# Reshaping a nanobody against a bacterial glyoxalase-family protein

Our target was a bacterial glyoxalase/fosfomycin resistance/dioxygenase domain-containing protein: MYLGHFSVSLAVKDIRKSLTFYEALGFEKLDGDVEQNWLILKSGEAKIGLFQGMFEEDLLTFNPSDARALEKALKDKGIEPETGTSGDEGPAHFVLKDPDGRTILVDQF

Our starting binder was this nanobody: QVQLVESGGGLVQAGGSLRLSCAASGFTFGLVLKAWFRRAPGKEREFVAAIDAFWQEEFYTDSVKGRFTISRDHAKNTVSLQMNSLRPEDTAVYYCAARTPGLLLRGGYYYWGQGTRVTVSA

Here is the predicted structure of the unmutated complex.
């Protein structure tokens, strides 16, 4: 089972302070717009998103090639998504909660 | 509050080219995925192409691979679709679509544009 690319989307209180912090760690802007309160940063293979005011919790994100097949396989193992996929084809996503309540977004483009 | 406006549609002969553009305005918070869909007469809306913000990866439906190219202009907050070697079966209304991580948490909806008509004559 392969969940695809991993990234984290961080809910931040002050995106400009956060940007300064992550730049000091060596992250570089890859995408987004600080004036629109979102940024995608990278450091080598690490990708993080900074989002101010859009959601309240950090998100663990995976981008698989087939989210519907993964959802089925997880259900067969007794893992029930918080929100499941819809439709039979095309882009799809589902949402999991881990045992500590962390949100995992599985998002096929 | 997000508004997506497509432009560049029109009438073109088979084998020709068109370039579609989509401008995003309003509160464009975290549009991490930008995409094009199309709806041909009598058919359901189908996925055409997408580009993501984290890996800058491009995705295409099989019927357009090698002919269509999705691209972004970060400064203008636009996404474009270059359509080459057009065929009559590419005739459709083309829709710009986008989504945020927060939107997915609330039920997986795309924000949609109004559409731009592309007609490819034989």
């Amino acid at each position: 089972m392969y969940l695809g690319h991993f990234s984290v989307s961080l809910a931040v209180k002050d995106i400009r302070k956060s940007l300064t912090f992550y730049e000091a760690l060596g992250f570089e802007k890859l995408d987004g717009d600080v004036e629109q309160n979102w940024l995608i940063l990278k450091s080598g293979e690490a990708k993080i998103g900074l989002f101010q005011g859009m959601f309240e919790e950090d998100l663990l994100t995976f981008n698989p090639s087939d989210a519907r097949a993964l959802e089925k396989a997880l259900k067969d193992k007794g893992i029930e998504p918080e929100t499941g996929t819809s439709g039979d084809e095309g882009p799809a996503h589902f949402v999991l909660k881990d045992p500590d309540g962390r949100t995992i977004l599985v998002d096929q483009f | 509050q997000v508004q997506l406006v497509e432009s560049g549609g029109g009438l073109v002969q088979a084998g020709g080219s068109l370039r579609l553009s989509c401008a995003a305005s309003g509160f464009t918070f975290g549009l991490v995925l930008k995409a094009w869909f199309r709806r041909a007469p009598g058919k359901e809306r189908e996925f055409v192409a997408a580009i993501d913000a984290f890996w800058q990866e491009e995705f295409y439906t099989d019927s357009v691979k090698g002919r269509f190219t999705i691209s972004r202009d970060h400064a203008k907050n636009t996404v474009s679709l270059q359509m080459n070697s057009l065929r009559p079966e590419d005739t459709a209304v083309y829709y710009c679509a986008a989504r945020t991580p927060g939107l997915l948490l609330r039920g997986g909806y795309y924000y949609w544009g109004q559409g731009t008509r592309v007609t490819v004559s034989a």

The site lay mostly on strands. The binder's CDR1 loop met target W38, F51 and M54. CDR2 set F54 against target S7, I40, I48 and G49, with W55 alongside. CDR3 laid two leucines across a largely hydrophobic surface and paired R99 with target D107.

All structures and outcomes here were computed, so experiments might tell a different story. Numbering runs sequentially along each chain, without an antibody scheme. Each design made replacements in the best binder so far, which I'll call the parent sequence.

## Design 1

There was reason to expect that F29M, L33Y and G102I together weakened binding. In the parent sequence, F29 had rested on target M54 and L33 on target F109, while G102 had grazed target F55. The variant could not be placed reliably, so the cause stayed open.

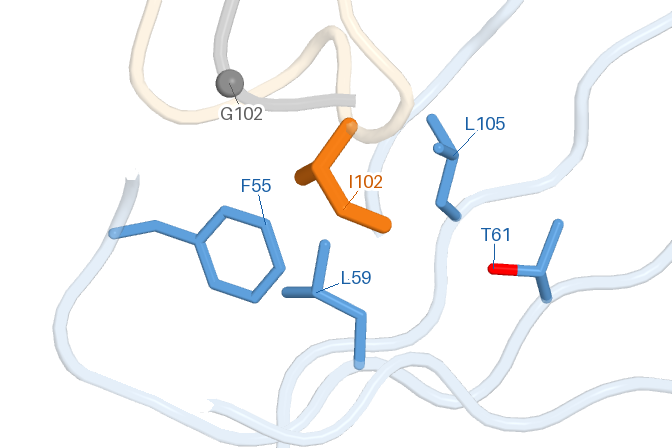
G102I laid onto the parent's pose, with the old residue gray, the new one orange, and target F55, L59, T61 and L105 blue. Here and below, any dashes link polar atoms that lie close in one sampled model; only those that persist from model to model count as bonds in the text.

## Design 2

Comparing F54L, L104E and G108P with the parent sequence gave the parent a large advantage in predicted binding. No trustworthy pose emerged. Shrinking binder F54 may have left space beside target I40, and glutamate put a negative charge where binder L104 had touched target H93, L105 and the acidic D107.

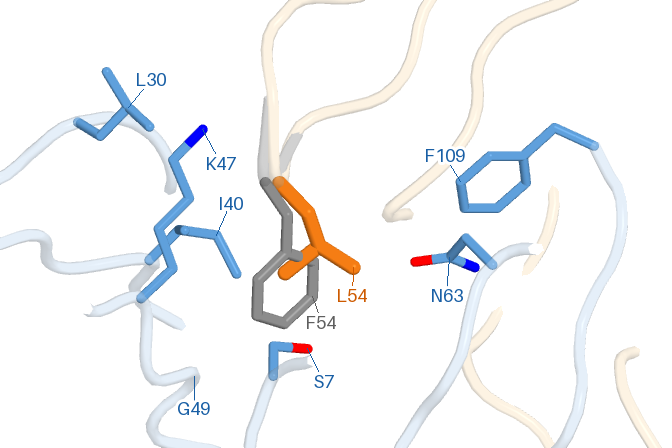
F54L among target S7, I40, K47 and G49.

## Design 3

Judged against the parent sequence, the F29R, D52L and G102E variant had a far looser predicted hold. Its pose was uncertain, but charges arrived at positions that had faced target M54 and F55, plausibly a poor match. Leucine also replaced an aspartate that had leaned on target F109.

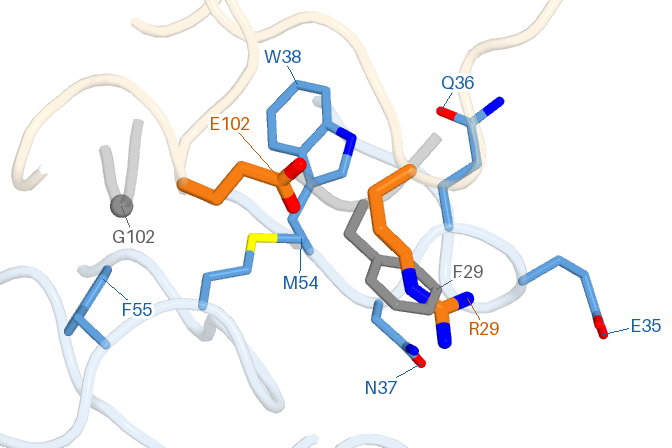
F29R and G102E near target Q36, W38, M54 and F55.

## Design 4

Where G30S and A53Y were made, predicted affinity fell steeply. Binder A53 had fitted against target D31 and W38, and G30 had skimmed target W38, F51 and M54. Enlarging these small residues may have crowded the interface, though there was no dependable pose to check.

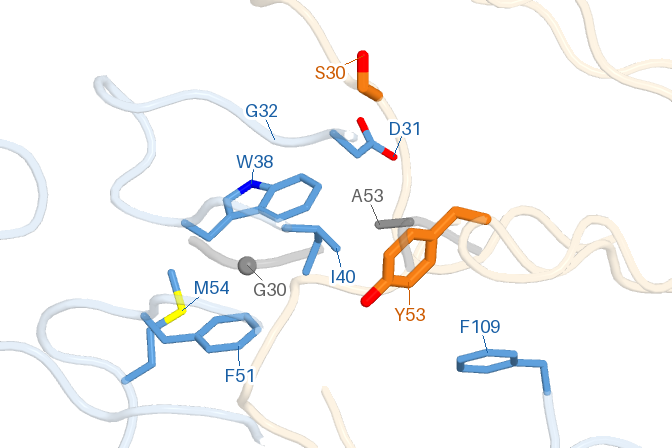
A53Y and G30S with target D31, W38, F51 and M54.

## Design 5

With F59W and G102I, we had reason to expect weaker binding. The isoleucine reached target F51, F55, L59 and L105, much more than glycine had. But the pose shifted: W59 only brushed target F109, and binder V32, L33 and A53 lost contact with target F51, F109 and D31, respectively. Local gains apparently came at the expense of the overall fit.

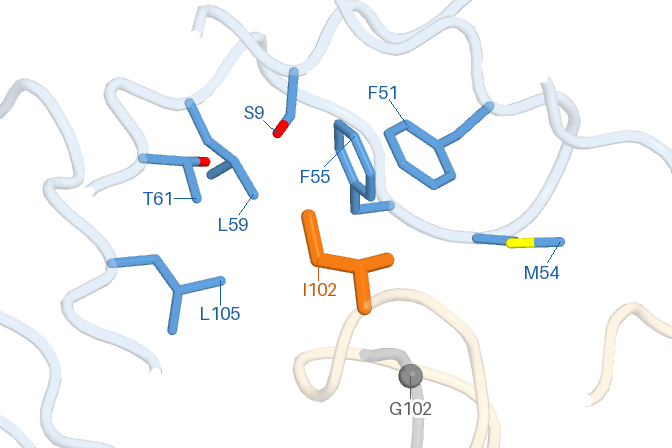
G102I near target F51, F55, L59 and L105, with the old binder laid onto the new pose.

## Design 6

Between the W55Q, L105V and G108N variant and the parent sequence, predicted binding favored the parent. Binder W55 had covered target H5, F6 and K47, and binder L105 had reached target L59 and V95. Smaller side chains probably covered less, but the variant's placement was unresolved.

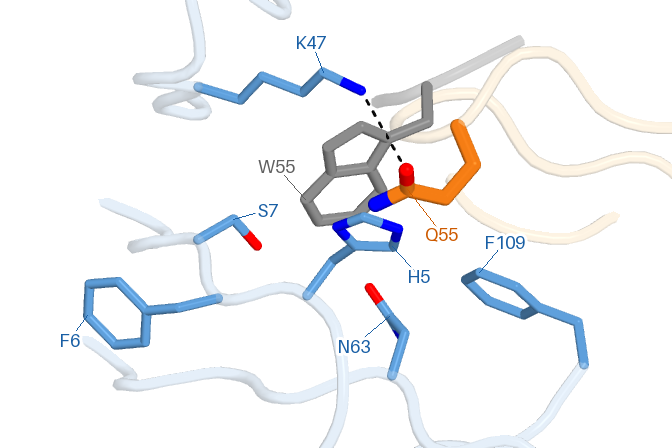
W55Q beside target H5, F6 and K47.

## Design 7

Next to the parent sequence, the G26S and T28N variant had a firmer modelled hold. T28 had only grazed target Q36. N28 made a backbone-to-backbone hydrogen bond with it, hydrogen-bonded to target N37 and touched target M54, while S26 brushed target Q36. Asparagine plausibly suited this polar edge, although contacts also changed elsewhere, with binder Y109 settling against target A92 and H93. Both replacements were carried forward.

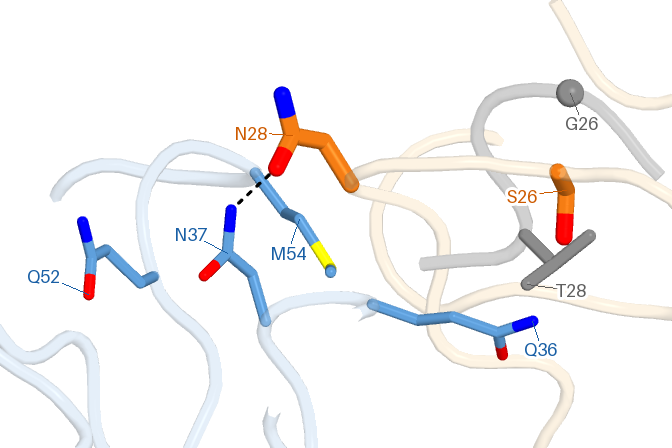
T28N and G26S near target Q36, N37 and M54, with the old binder laid onto the new pose.

## Design 8

Once N28T, F54M and Y109G were made, predicted affinity slipped. Threonine gave up the hydrogen bonds to target Q36 and N37. Methionine gained a backbone hydrogen bond to target K47 but lost target I48 and G49, and glycine let go of target S86, A92 and H93. Any of these losses could have mattered.

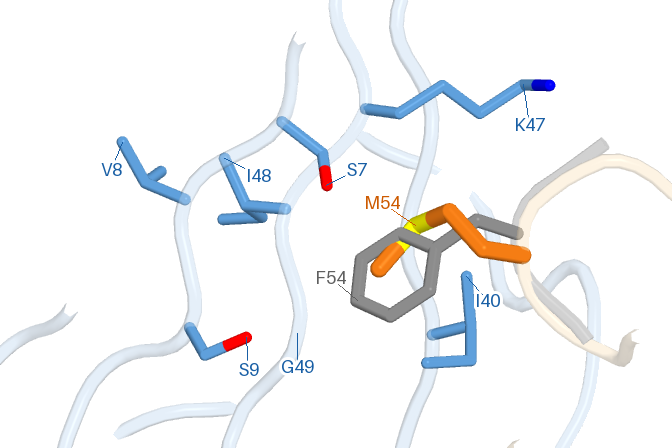
F54M among target S7, I40, K47, I48 and G49.

## Design 9

F29S, V32I and R99K gave us reason to expect stronger binding. Lysine kept the salt bridge to target D107 and added a hydrogen bond to the backbone of target Q108. Isoleucine, like valine, rested on target F51. Binder F29 had by now been making only glancing contacts, so its ring was perhaps dispensable. No replacement was isolated, and all three entered the parent sequence.

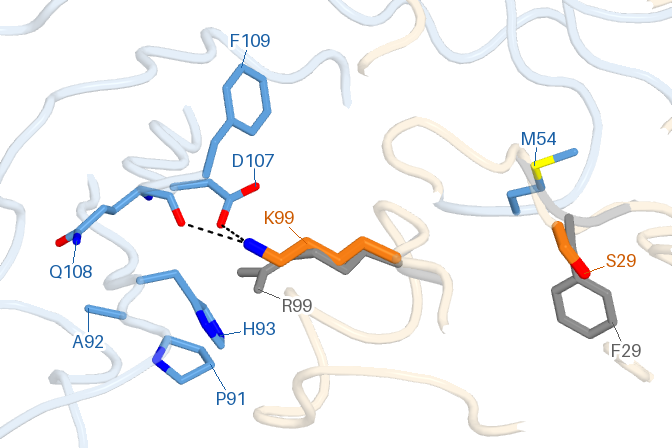
R99K and F29S with target M54, D107, Q108 and F109.

## Design 10

Setting F27Q, A53R and Y110W against the parent sequence left the parent far ahead in predicted binding. Binder F27 had skirted target E35, Q36 and N37, and Y110 had rested on target P91. With no reliable pose, I can only suspect position 53, where a bulky residue again replaced alanine. Even the nearby acid, target D31, apparently could not make arginine worthwhile.

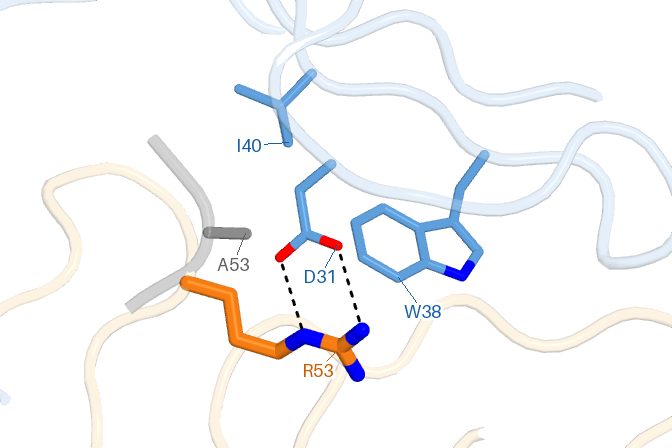
A53R beside target D31, W38 and I40.

## Design 11

Relative to the parent sequence, the G107K and G108Y variant's computed hold was much looser. Both glycines had lightly touched target H93. Lysine found no steady partner, and tyrosine merely brushed target H93 and D107. Meanwhile, binder L104 lost its packing and backbone hydrogen bond with target H93, suggesting that the glycines had helped the loop seat itself.

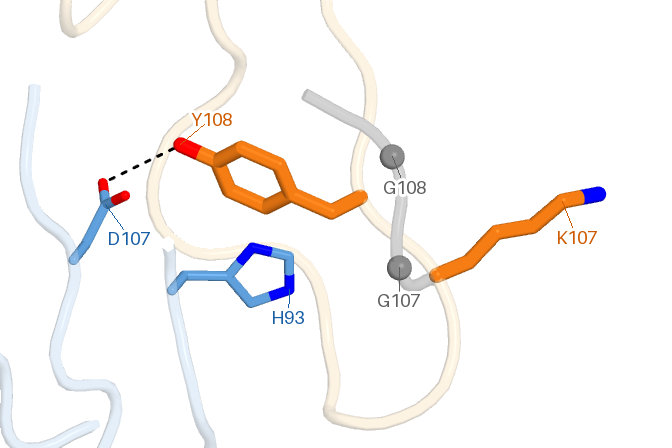
G108Y and G107K near target H93 and D107.

## Design 12

With W55N and G108Q in place, predicted affinity dropped. Asparagine stayed against target H5 and hydrogen-bonded to target K47, but lost target F6, and neighboring binder F54 lost target I48. Position 108 grazed target H93 as before, making the missing tryptophan ring the likelier cause.

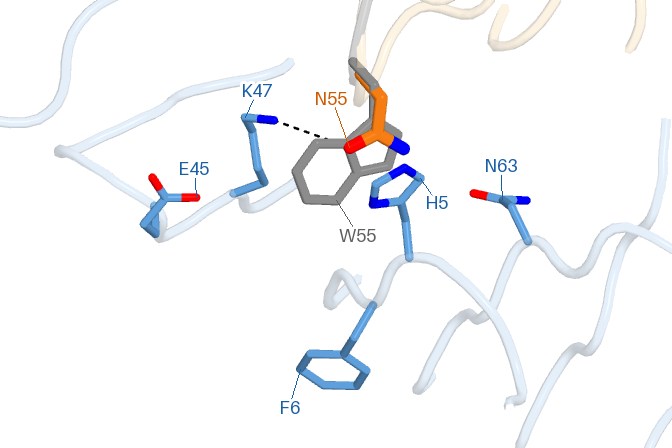
W55N beside target H5, F6 and K47.

## Design 13

We could expect G102A, G108Q and Y109S to leave binding about the same, and the parent sequence stayed. Alanine made only light contact with target M54 and F55. Serine surrendered tyrosine's hydrogen bond to target S86 and its packing along target P91 to H93, perhaps offset by binder F37 meeting target P91. Seeing G108Q in a tie also deepened the suspicion of W55N in the previous design.

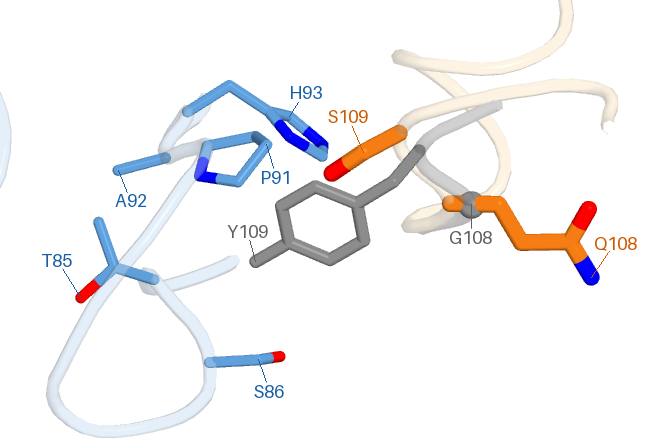
Y109S and G108Q near target S86, P91, A92 and H93.

## Design 14

F27Y, N28V and Q56W versus the parent sequence came out as a tie in predicted binding, and none was kept. Y27 had no steady contact, and W56 touched target L30 as glutamine had. Valine lost the hydrogen bonds of N28, but binder S29 and N77 formed new ones to target Q36, which may have compensated.

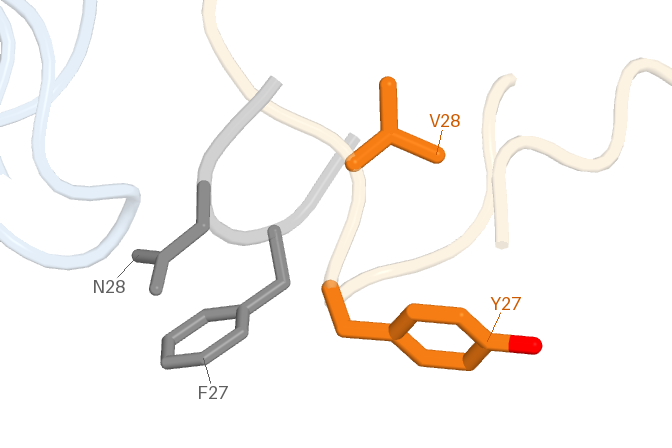
N28V and F27Y, with the old binder laid onto the new pose and no target residue close enough to draw.

## Design 15

Judged against the parent sequence, the L104I, Y109G and Y110P variant's predicted hold was far looser. Isoleucine, which branches closer to the backbone than leucine, kept target L105 but lost target H93 and D107. Glycine shed the tyrosine's contacts, while proline stayed on target P91. Binder D52 and F59 also left target F109, so an altered CDR3 may have unsettled the wider interface.

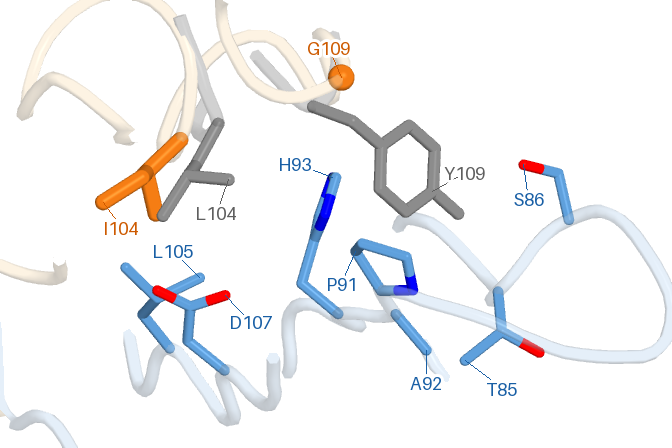
L104I and Y109G with target P91, H93, L105 and D107.

## Design 16

Where L33G, T100S and Y109S were made, predicted affinity climbed, and all three were kept. Their own contacts did not explain it: G33 only skimmed target F109, and neither serine had a steady partner. Elsewhere, binder I32 gained target W38, and framework F37 and F47 gained target P91, although binder K99 lost its bond to target Q108. Trimming side chains may have let other surfaces close in.

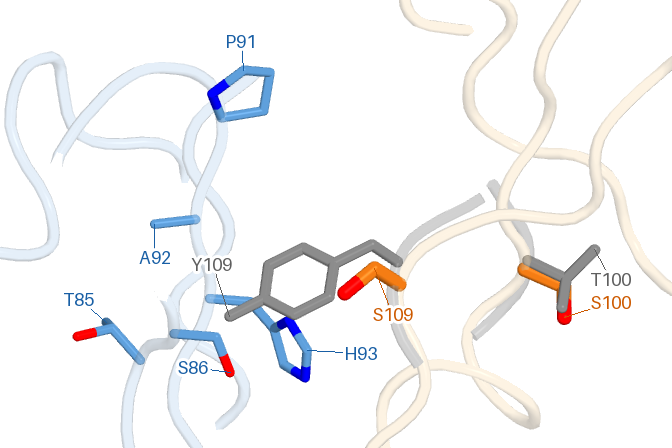
Y109S and T100S near target S86, P91, A92 and H93.

## What this target wanted

The best design carried G26S, T28N, F29S, V32I, L33G, R99K, T100S and Y109S. It had a confidently modelled interface and was predicted to bind far better than the start.

Here was its sequence: QVQLVESGGGLVQAGGSLRLSCAASSFNSGLIGKAWFRRAPGKEREFVAAIDAFWQEEFYTDSVKGRFTISRDHAKNTVSLQMNSLRPEDTAVYYCAAKSPGLLLRGGSYYWGQGTRVTVSA

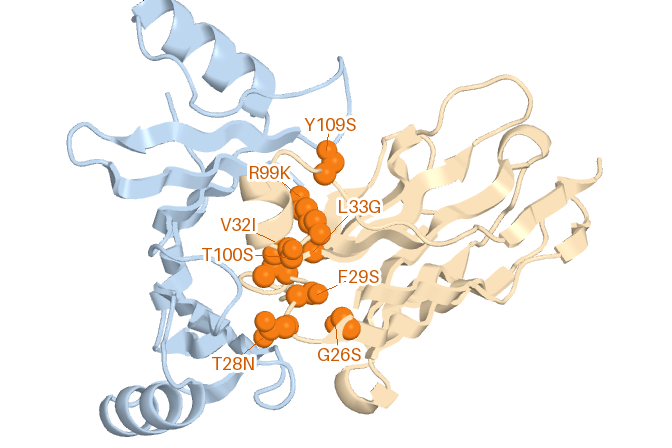
The whole final complex, with the target pale blue, the binder pale orange, and side chains that differ from the start as orange spheres.

So what should you take home? The predictions favored aromatic F54 and W55 on the target's strands, P101 against target F51 and F55, and leucines at binder 104 and 105 reaching target H93, L59 and V95. Around this core, they favored positive partners for the target's acids: binder K99 for D107 and R72 for D31. Hydrogen bonds to the target's Q36–N37 edge also seemed useful, whether from binder N28 or other residues.

They also favored small side chains at binder 29, 33 and 109, with framework F37 and F47 against target P91. Designs fared worse when they put bulk at binder 53, isoleucine or glutamate at 102, or large residues at both 107 and 108, and whenever they replaced the core aromatics or leucines. Because the replacements always came in groups, these preferences remain inferences. Overall, the predictions favored preserving the hydrophobic core and tuning its rim.